Q: What surface does this nanobody cover on its target, a phage tail assembly protein from Methylobacterium tardum?

Target: MSGGVEITLDHPIESDGVTHNVITVRPPTAEDFRRARRGNFTRYARGMALAAIVTGCSRDVLRKMEEADAAKVDDFLLRHSA

Starting binder: QVQLQESGGGLVQAGGSLRLSCAASGSTFAIISMGWYRQAPGKQRELVAVISDGGTNYADSVKGRFTISRDNAKNTVYLQMDSLRPEDTAVYYCNAEVFYIRRISYWGQGTQVTVSS

The two are predicted to dock like this:
């Protein structure tokens, strides 16, 4: 959990009977980048794969995020993906 | 936190050629497309060419004269501009689209291309 942050969602997400009010996102490691590339042959898939890895959320949950909440996660990843 | 640096603009005579380059740096992992737009004085910015894993797309006004290409190892896109015309005179902007959860556009500062008669 070191270096991670909790992001409170302005718009909670319902997925598979579970309500998500808070998403924890951590900085990606070198291994996370390698995992995100594995099996993701196009660039379209690998960004979402990395987001799923570092949040622990399914792609369904991530795709359901409202724009302002998604921006919080995107901003975190952009700051920590150098 | 994607930085885009254009180069290769300048002054050229009609019928001539220029090659623009745009290097992406910073958080480049999730770049899904790169391309070129241009803006002439008094006009809106318009798409010139874009390249992604799905292929290339060109504005009608440049088809057959301009070629976009990329070097994925360098995170660099190129625009080869042949048979230049005075109406190609514009500031050319590099664009990159990043996609983690939502699409985010990044833009370079622009490079001037001037085509003289």
């Amino acid at each position: 959990m070191s270096g991670g942050v909790e992001i409170t969602l302005d718009h909670p997400i319902e997925s598979d009977g579970v309500t998500h009010n808070v998403i924890t996102v951590r900085p990606p490691t070198a291994e996370d980048f390698r995992r995100a590339r594995r099996g993701n042959f196009t660039r379209y898939a690998r960004g979402m794969a990395l987001a799923a890895i570092v949040t622990g959320c399914s792609r369904d949950v991530l795709r359901k995020m409202e724009e302002a909440d998604a921006a919080k996660v995107d901003d975190f990843l952009l700051r920590h993906s150098a | 936190q994607v930085q885009l640096q254009e180069s290769g603009g300048g002054l050229v005579q009609a019928g001539g050629s220029l090659r623009l380059s745009c290097a992406a740096s910073g958080s480049t992992f999730a770049i899904i497309s790169m391309g070129w737009y241009r803006q002439a004085p008094g006009k809106q910015r318009e798409l010139v060419a874009v390249i992604s894993d799905g292929g290339t797309n060109y504005a009608d006004s440049v088809k057959g004269r301009f070629t976009i290409s990329r070097d994925n190892a360098k995170n660099t896109v190129y625009l080869q501009m042949d048979s230049l015309r005075p109406e190609d005179t514009a500031v050319y902007y590099c664009n990159a689209e990043v996609f983690y959860i939502r699409r985010i556009s990044y833009w370079g500062q622009g490079t001037q291309v001037t085509v003289s008669s």

A: A mostly helical face, with hydrophobic patches between arginines on one side and acidic residues on the other. All structures and binding outcomes here are computed, not measured. Numbering is sequential along each chain, following no antibody scheme. Edited residues are the binder's, and those they touch are the target's.

Q: Ile32 in CDR1 rests against Arg43 and Tyr44. Would Ile32 to Val beat the starting design?

A: Probably not; they are predicted to be about even, so the start remains the incumbent. Val keeps both contacts, suggesting the extra carbon adds little.

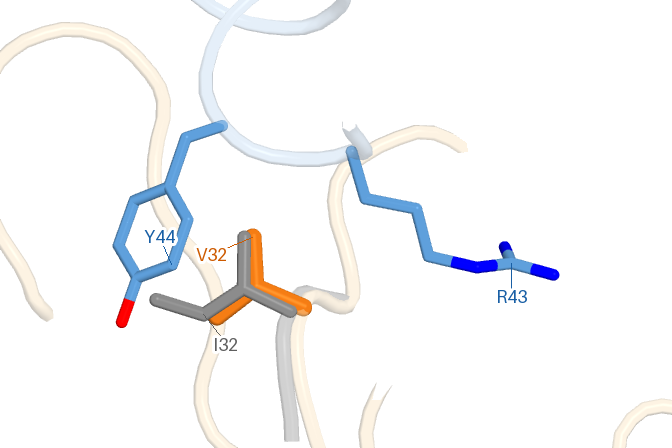
Ile32 to Val, with the old side chain gray, the new one orange, and target Arg43 and Tyr44 blue. Each close-up shows one of several predicted models, with close polar atoms joined by dashes; a bond that most other predictions lack is treated as absent in the text.

Q: Phe29 touches Phe33, Ala36, Arg37, Arg46 and Leu50, Asp53 hydrogen-bonds to Arg43's backbone, and Arg103 grazes Tyr44. What happens with Phe29 to Lys, Asp53 to Arg and Arg103 to Phe?

A: Predicted binding drops sharply. No reliable pose emerges, but the target's arginines may repel the new positive charges.

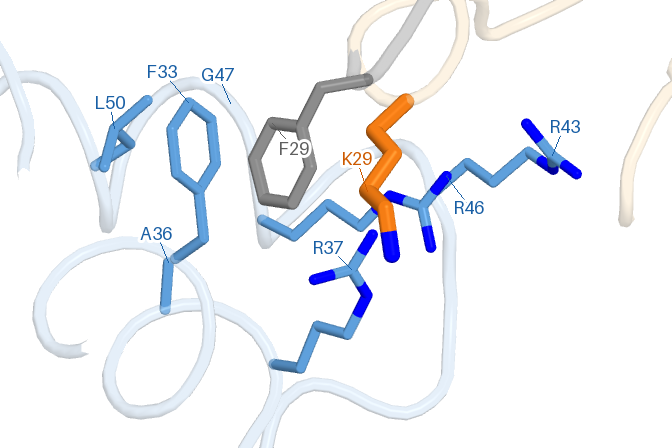
Phe29 to Lys, overlaid on the earlier pose, near target Phe33, Arg37 and Arg46.

Q: In CDR3, Tyr100 touches Gly47, Leu77, Leu78 and Ser81, while Arg102 salt-bridges Glu67. Tyr100 to Leu, Arg102 to Asn and Phe29 to Glu: gain, loss or wash?

A: A predicted loss. Glu29 pairs with Arg37 but packs only against Phe33, Leu100 lacks the hydrogen bond to Ser81, and Asn102 gives up the salt bridge. The new charge pair apparently cannot compensate.

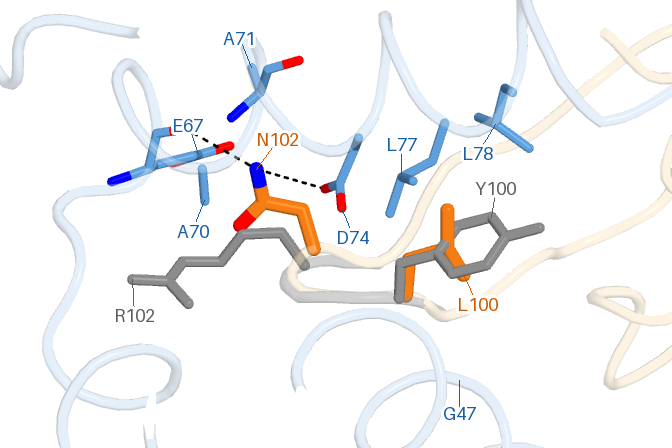
Tyr100 to Leu and Arg102 to Asn, with target Glu67, Asp74 and Leu78.

Q: Ser27 hydrogen-bonds to Leu78's backbone, Ala30 brushes Gly47, and Arg102 also bonds to Met65's backbone. Do Ser27 to Arg, Ala30 to Val and Arg102 to Lys weaken or strengthen the grip?

A: They are expected to weaken it greatly. The candidate's placement is uncertain, so contacts cannot explain why.

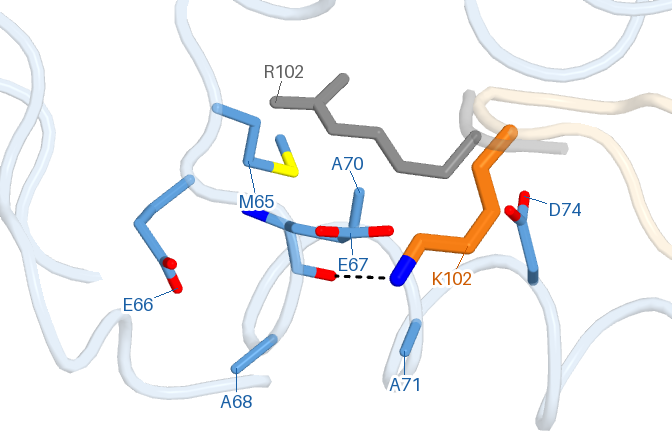
Arg102 to Lys, near target Met65, Glu67 and Asp74.

Q: Binder Ser52 has no steady partner. Would Ser52 to Tyr, Ile32 to Met and Arg102 to Tyr outbind the incumbent?

A: Probably not; the candidate falls short in the prediction. Tyr52 stays unengaged, Met32 moves to Ala45, and Tyr102 hydrogen-bonds to Glu67. Losing that salt bridge and contacts with target Arg43 may be the cost.

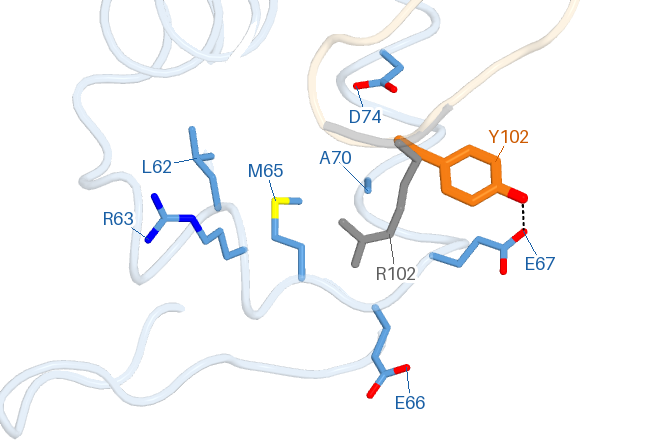
Arg102 to Tyr, near target Glu67, Ala70 and Asp74.

Q: What does Ile32 to Gly do, removing the side chain that meets Arg43 and Tyr44?

A: Predicted binding increases, making this the incumbent. Gly32 hardly reaches either residue, but binder Tyr100 and Ile101 now pack against target Asp74. Perhaps removing the side chain lets CDR3 settle in a way that trimming it to Val does not.

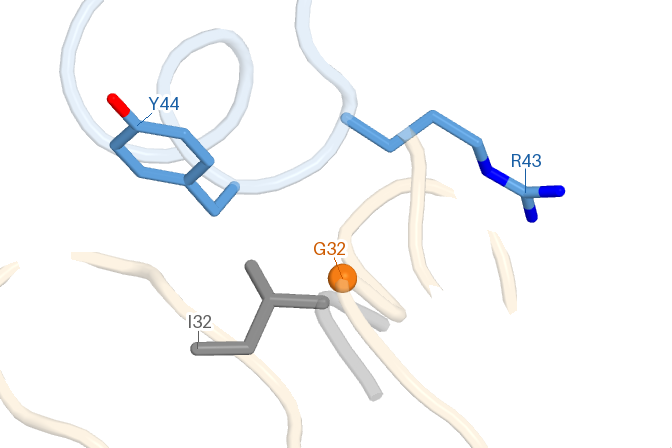
Ile32 to Gly, beside target Arg43 and Tyr44.

Q: Thr28 only skims Arg43 and Arg46. Is Thr28 to Trp a gain, loss or wash?

A: A large computed loss. Trp28's backbone bonds to Arg43, and binder Asp53 gains a salt bridge there, but binder Ser27 and Asp53 both lose hydrogen bonds to the target's backbone. The bulky ring may unsettle the loops without adding useful packing.

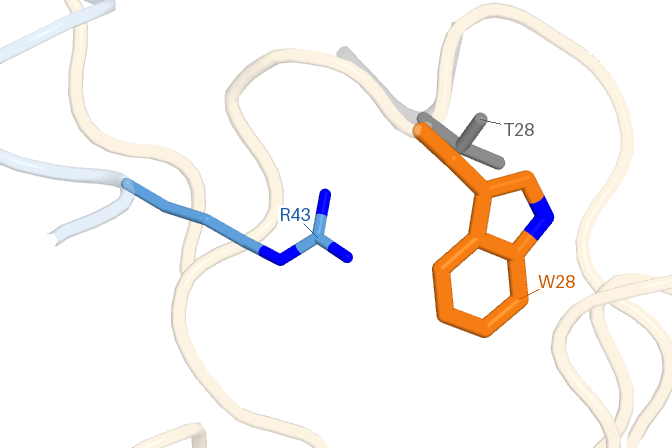
Thr28 to Trp, beside target Arg43.

Q: Ser27 and Tyr100 both touch Leu78 and Ser81, while Ala30 scarcely reaches Arg43 and Gly47. Do Ser27 to Ala, Ala30 to Tyr and Tyr100 to Ile loosen or tighten the grip?

A: They tighten the modelled grip, and all three join the incumbent. Tyr30 lies against Gly47, Leu50, Leu77 and Leu78 and hydrogen-bonds to Ser81. Ala27 retains its packing, and Ile100 covers Asp74, Leu77 and Leu78. CDR1 seems to take over the old tyrosine's role and cover more hydrophobic surface, though no edit can be credited alone.

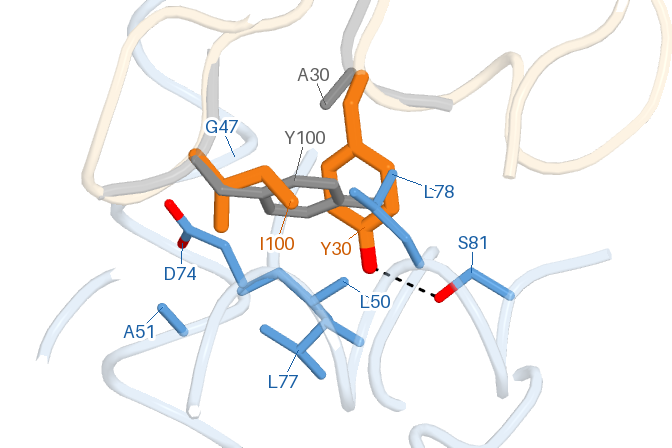
Tyr100 to Ile and Ala30 to Tyr, with target Leu50, Leu77, Leu78 and Ser81.

Q: Gly26 grazes Ser81 and Ala82, Asp53 salt-bridges Arg43, and Val98 brushes Leu78. Would Gly26 to Ile, Asp53 to Phe and Val98 to Pro beat the incumbent?

A: Probably not; weaker binding is expected. Ile26 and Pro98 contribute little contact, and the pose shifts, putting Phe53 on the patch around Phe33. Binder Phe29 loses that residue, so the two binder rings may compete for one site.

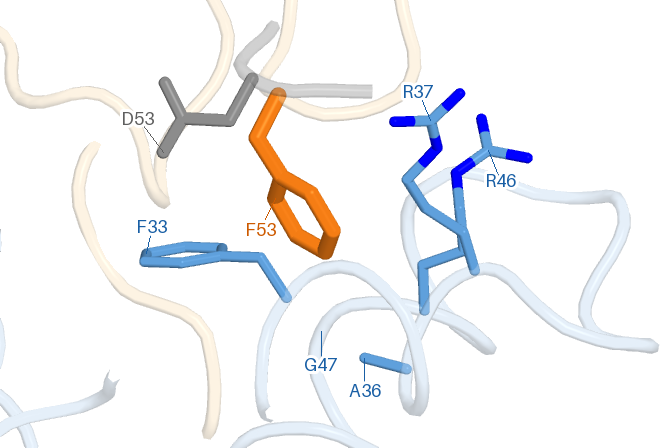
Asp53 to Phe, with the old binder overlaid on the new pose, near target Phe33, Arg37 and Arg46.

Q: Phe29 sits against Phe33 and Leu50, Ile31 skims Arg43, and Phe99 leans on Tyr44. What follows from Phe29 to Ile, Ile31 to Tyr and Phe99 to Glu?

A: Computed binding falls steeply, with no dependable pose. Removing two interface rings is a plausible cause.

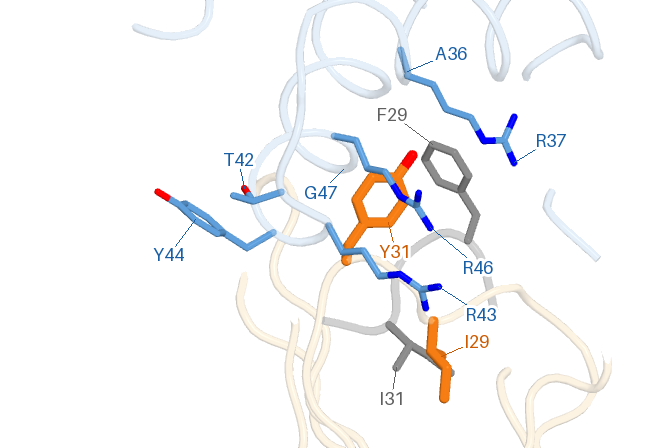
Phe29 to Ile and Ile31 to Tyr, overlaid on the earlier pose, near target Arg37, Arg43 and Arg46.

Q: At those same Phe33 and Arg43 contacts, how about Phe29 to Leu, Ile31 to Leu and Asp53 to Trp: gain, loss or wash?

A: A heavy predicted loss. Leu29 retains only Phe33, Leu31 has no steady partner, and Trp53 merely grazes Arg46. Hydrophobicity alone seems a poor substitute for the ring's reach and the salt bridge.

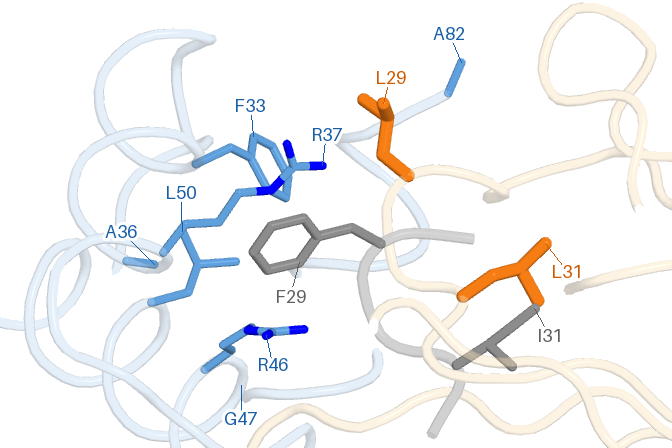
Phe29 to Leu and Ile31 to Leu, with target Phe33, Arg46 and Leu50.

Q: Tyr30 hydrogen-bonds to Ser81. Does Tyr30 to Phe weaken or strengthen the hold?

A: Neither; predicted binding is essentially unchanged, and Tyr stays. Phe loses that bond and the Leu78 contact but keeps Gly47, Leu50, Leu77 and Ser81, suggesting the ring matters more than the hydroxyl.

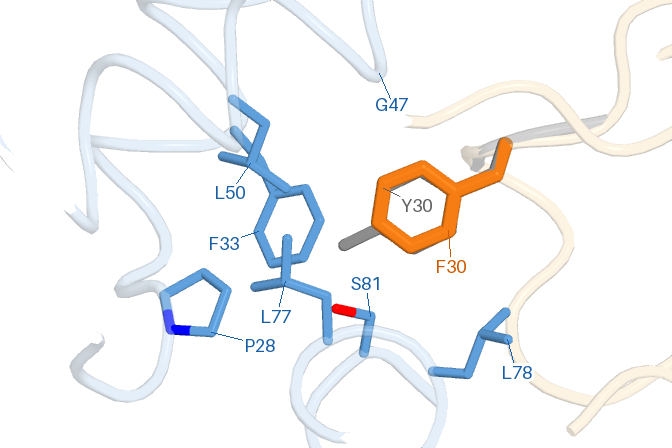
Tyr30 to Phe, with target Leu50, Leu77 and Ser81.

Q: Ile101 nestles among Leu62, Ala70 and Val73. Would Ile101 to Arg, with Ile31 to Asp and Asp53 to Trp near Arg43, outdo the incumbent?

A: Probably not; it is predicted to fall far short. No trustworthy pose results, but putting a charge into a hydrophobic pocket could be costly, as could removing Asp53's salt bridge.

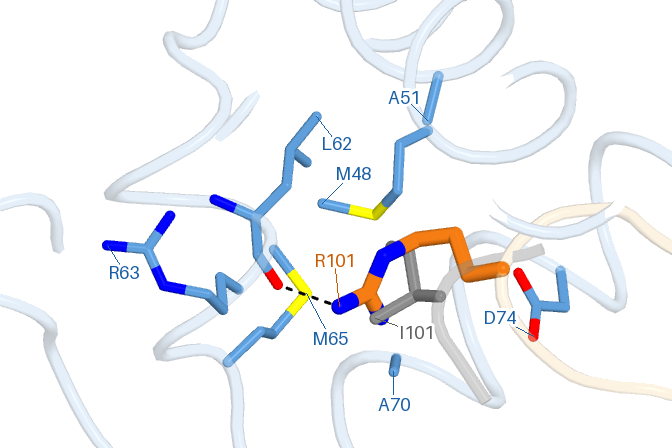
Ile101 to Arg, near target Leu62, Ala70 and Asp74.

Q: Gly32 hardly meets Arg43. What happens with Gly32 to Arg, plus Phe29 to Thr and Ile101 to Val at the hydrophobic sites?

A: Modelled binding decreases greatly. Thr29 keeps only Phe33, Arg32 lies against the like-charged Arg43, and Val101 loses Leu62. Thinner packing and repulsion may both contribute.

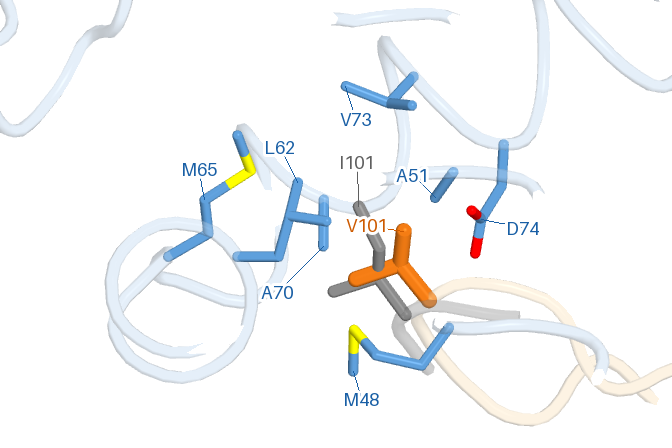
Ile101 to Val, with target Leu62, Ala70 and Val73.

Q: Tyr30 and Ile100 share Leu77 and Leu78. Tyr30 to Ala, Ile100 to Leu and Gly32 to Val: gain, loss or wash?

A: An expected loss. Val32 reaches Arg43 and Tyr44, but Ala30 has no steady contact and Leu100 trades Leu77 for Gly47. Binder Phe29 also loses its backbone bond to Arg46. Uncovering the leucine patch probably hurts.

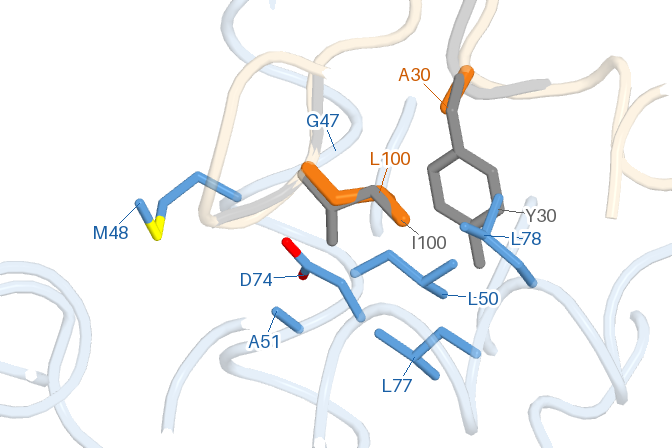
Ile100 to Leu and Tyr30 to Ala, with target Gly47, Leu50 and Leu77.

Q: Ile101 occupies the Leu62 pocket, Ile104 touches Asp74, and Tyr106 brushes Leu78. Do Ile101 to Val, Ile104 to Phe and Tyr106 to Asn weaken or strengthen binding?

A: Neither appreciably, by the prediction, so the incumbent stands. Val101 keeps the pocket contacts, Phe104 adds Leu78, and Asn106 has no steady partner. Packing lost by binder Tyr30 and Ile100 may offset the addition.

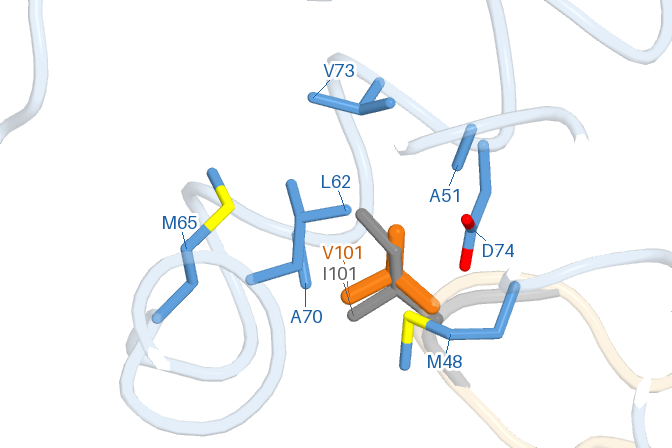
Ile101 to Val, with target Leu62, Val73 and Asp74.

Q: Gly32 skims Arg43, Phe99 rests on Tyr44, and Ile104 meets Asp74. Would Gly32 to Val, Phe99 to Val and Ile104 to Met beat the incumbent?

A: Most likely, yes; predicted binding improves, and all three are kept. Val32 contacts Arg43 and Tyr44 as Val99 largely withdraws from Tyr44, while Met104 spans Asp74 and Leu78. Binder Ile100 gains Gly47. Shrinking position 99 may make room for Val32, though the edits' effects cannot be separated.

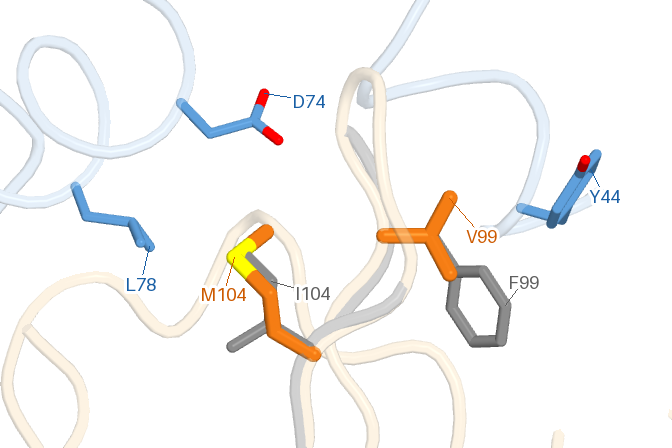
Ile104 to Met and Phe99 to Val, with target Tyr44, Asp74 and Leu78.

Q: Which design is best overall?

A: That candidate, predicted to bind far better than the start. It carries Ala27, Tyr30, Val32, Val99, Ile100 and Met104.

Final binder: QVQLQESGGGLVQAGGSLRLSCAASGATFYIVSMGWYRQAPGKQRELVAVISDGGTNYADSVKGRFTISRDNAKNTVYLQMDSLRPEDTAVYYCNAEVVIIRRMSYWGQGTQVTVSS

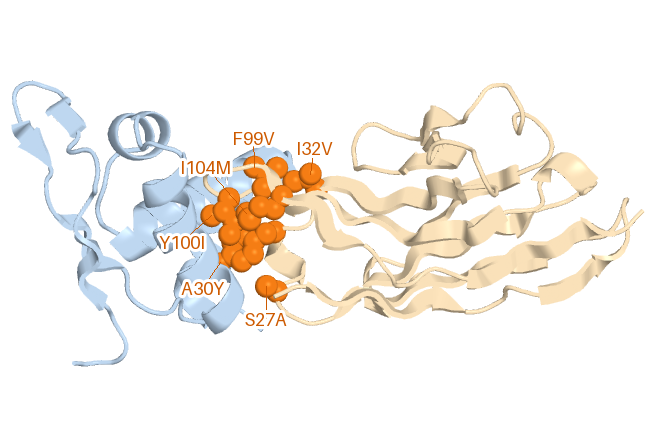
The final complex, with the target pale blue, the binder pale orange and the changed side chains as orange spheres.

Q: What does this target want from a binder?

A: The predictions favor two aromatic rings in CDR1: Phe29 against target Phe33, Arg37, Arg46 and Leu50, and Tyr or Phe at 30 over target Gly47, Leu50 and Leu77. In CDR3 they favor nonpolar side chains, with Ile100 and Met104 over target Asp74 and Leu78, and Ile, or perhaps Val, at 101 among target Leu62, Ala70 and Val73. Complementary charges flank this core: binder Asp53 meets Arg43, and binder Arg102 ends up paired with Asp74 and Asp75. Binder position 32 does well as Gly, or as Val alongside Val99 and Met104.

The predictions argue against Trp at 28 and, less directly, against charges at 29 or 101. Every candidate replacing Phe29, Asp53 or Arg102 also fares worse, always with other edits present, so keeping those three is the cautious choice.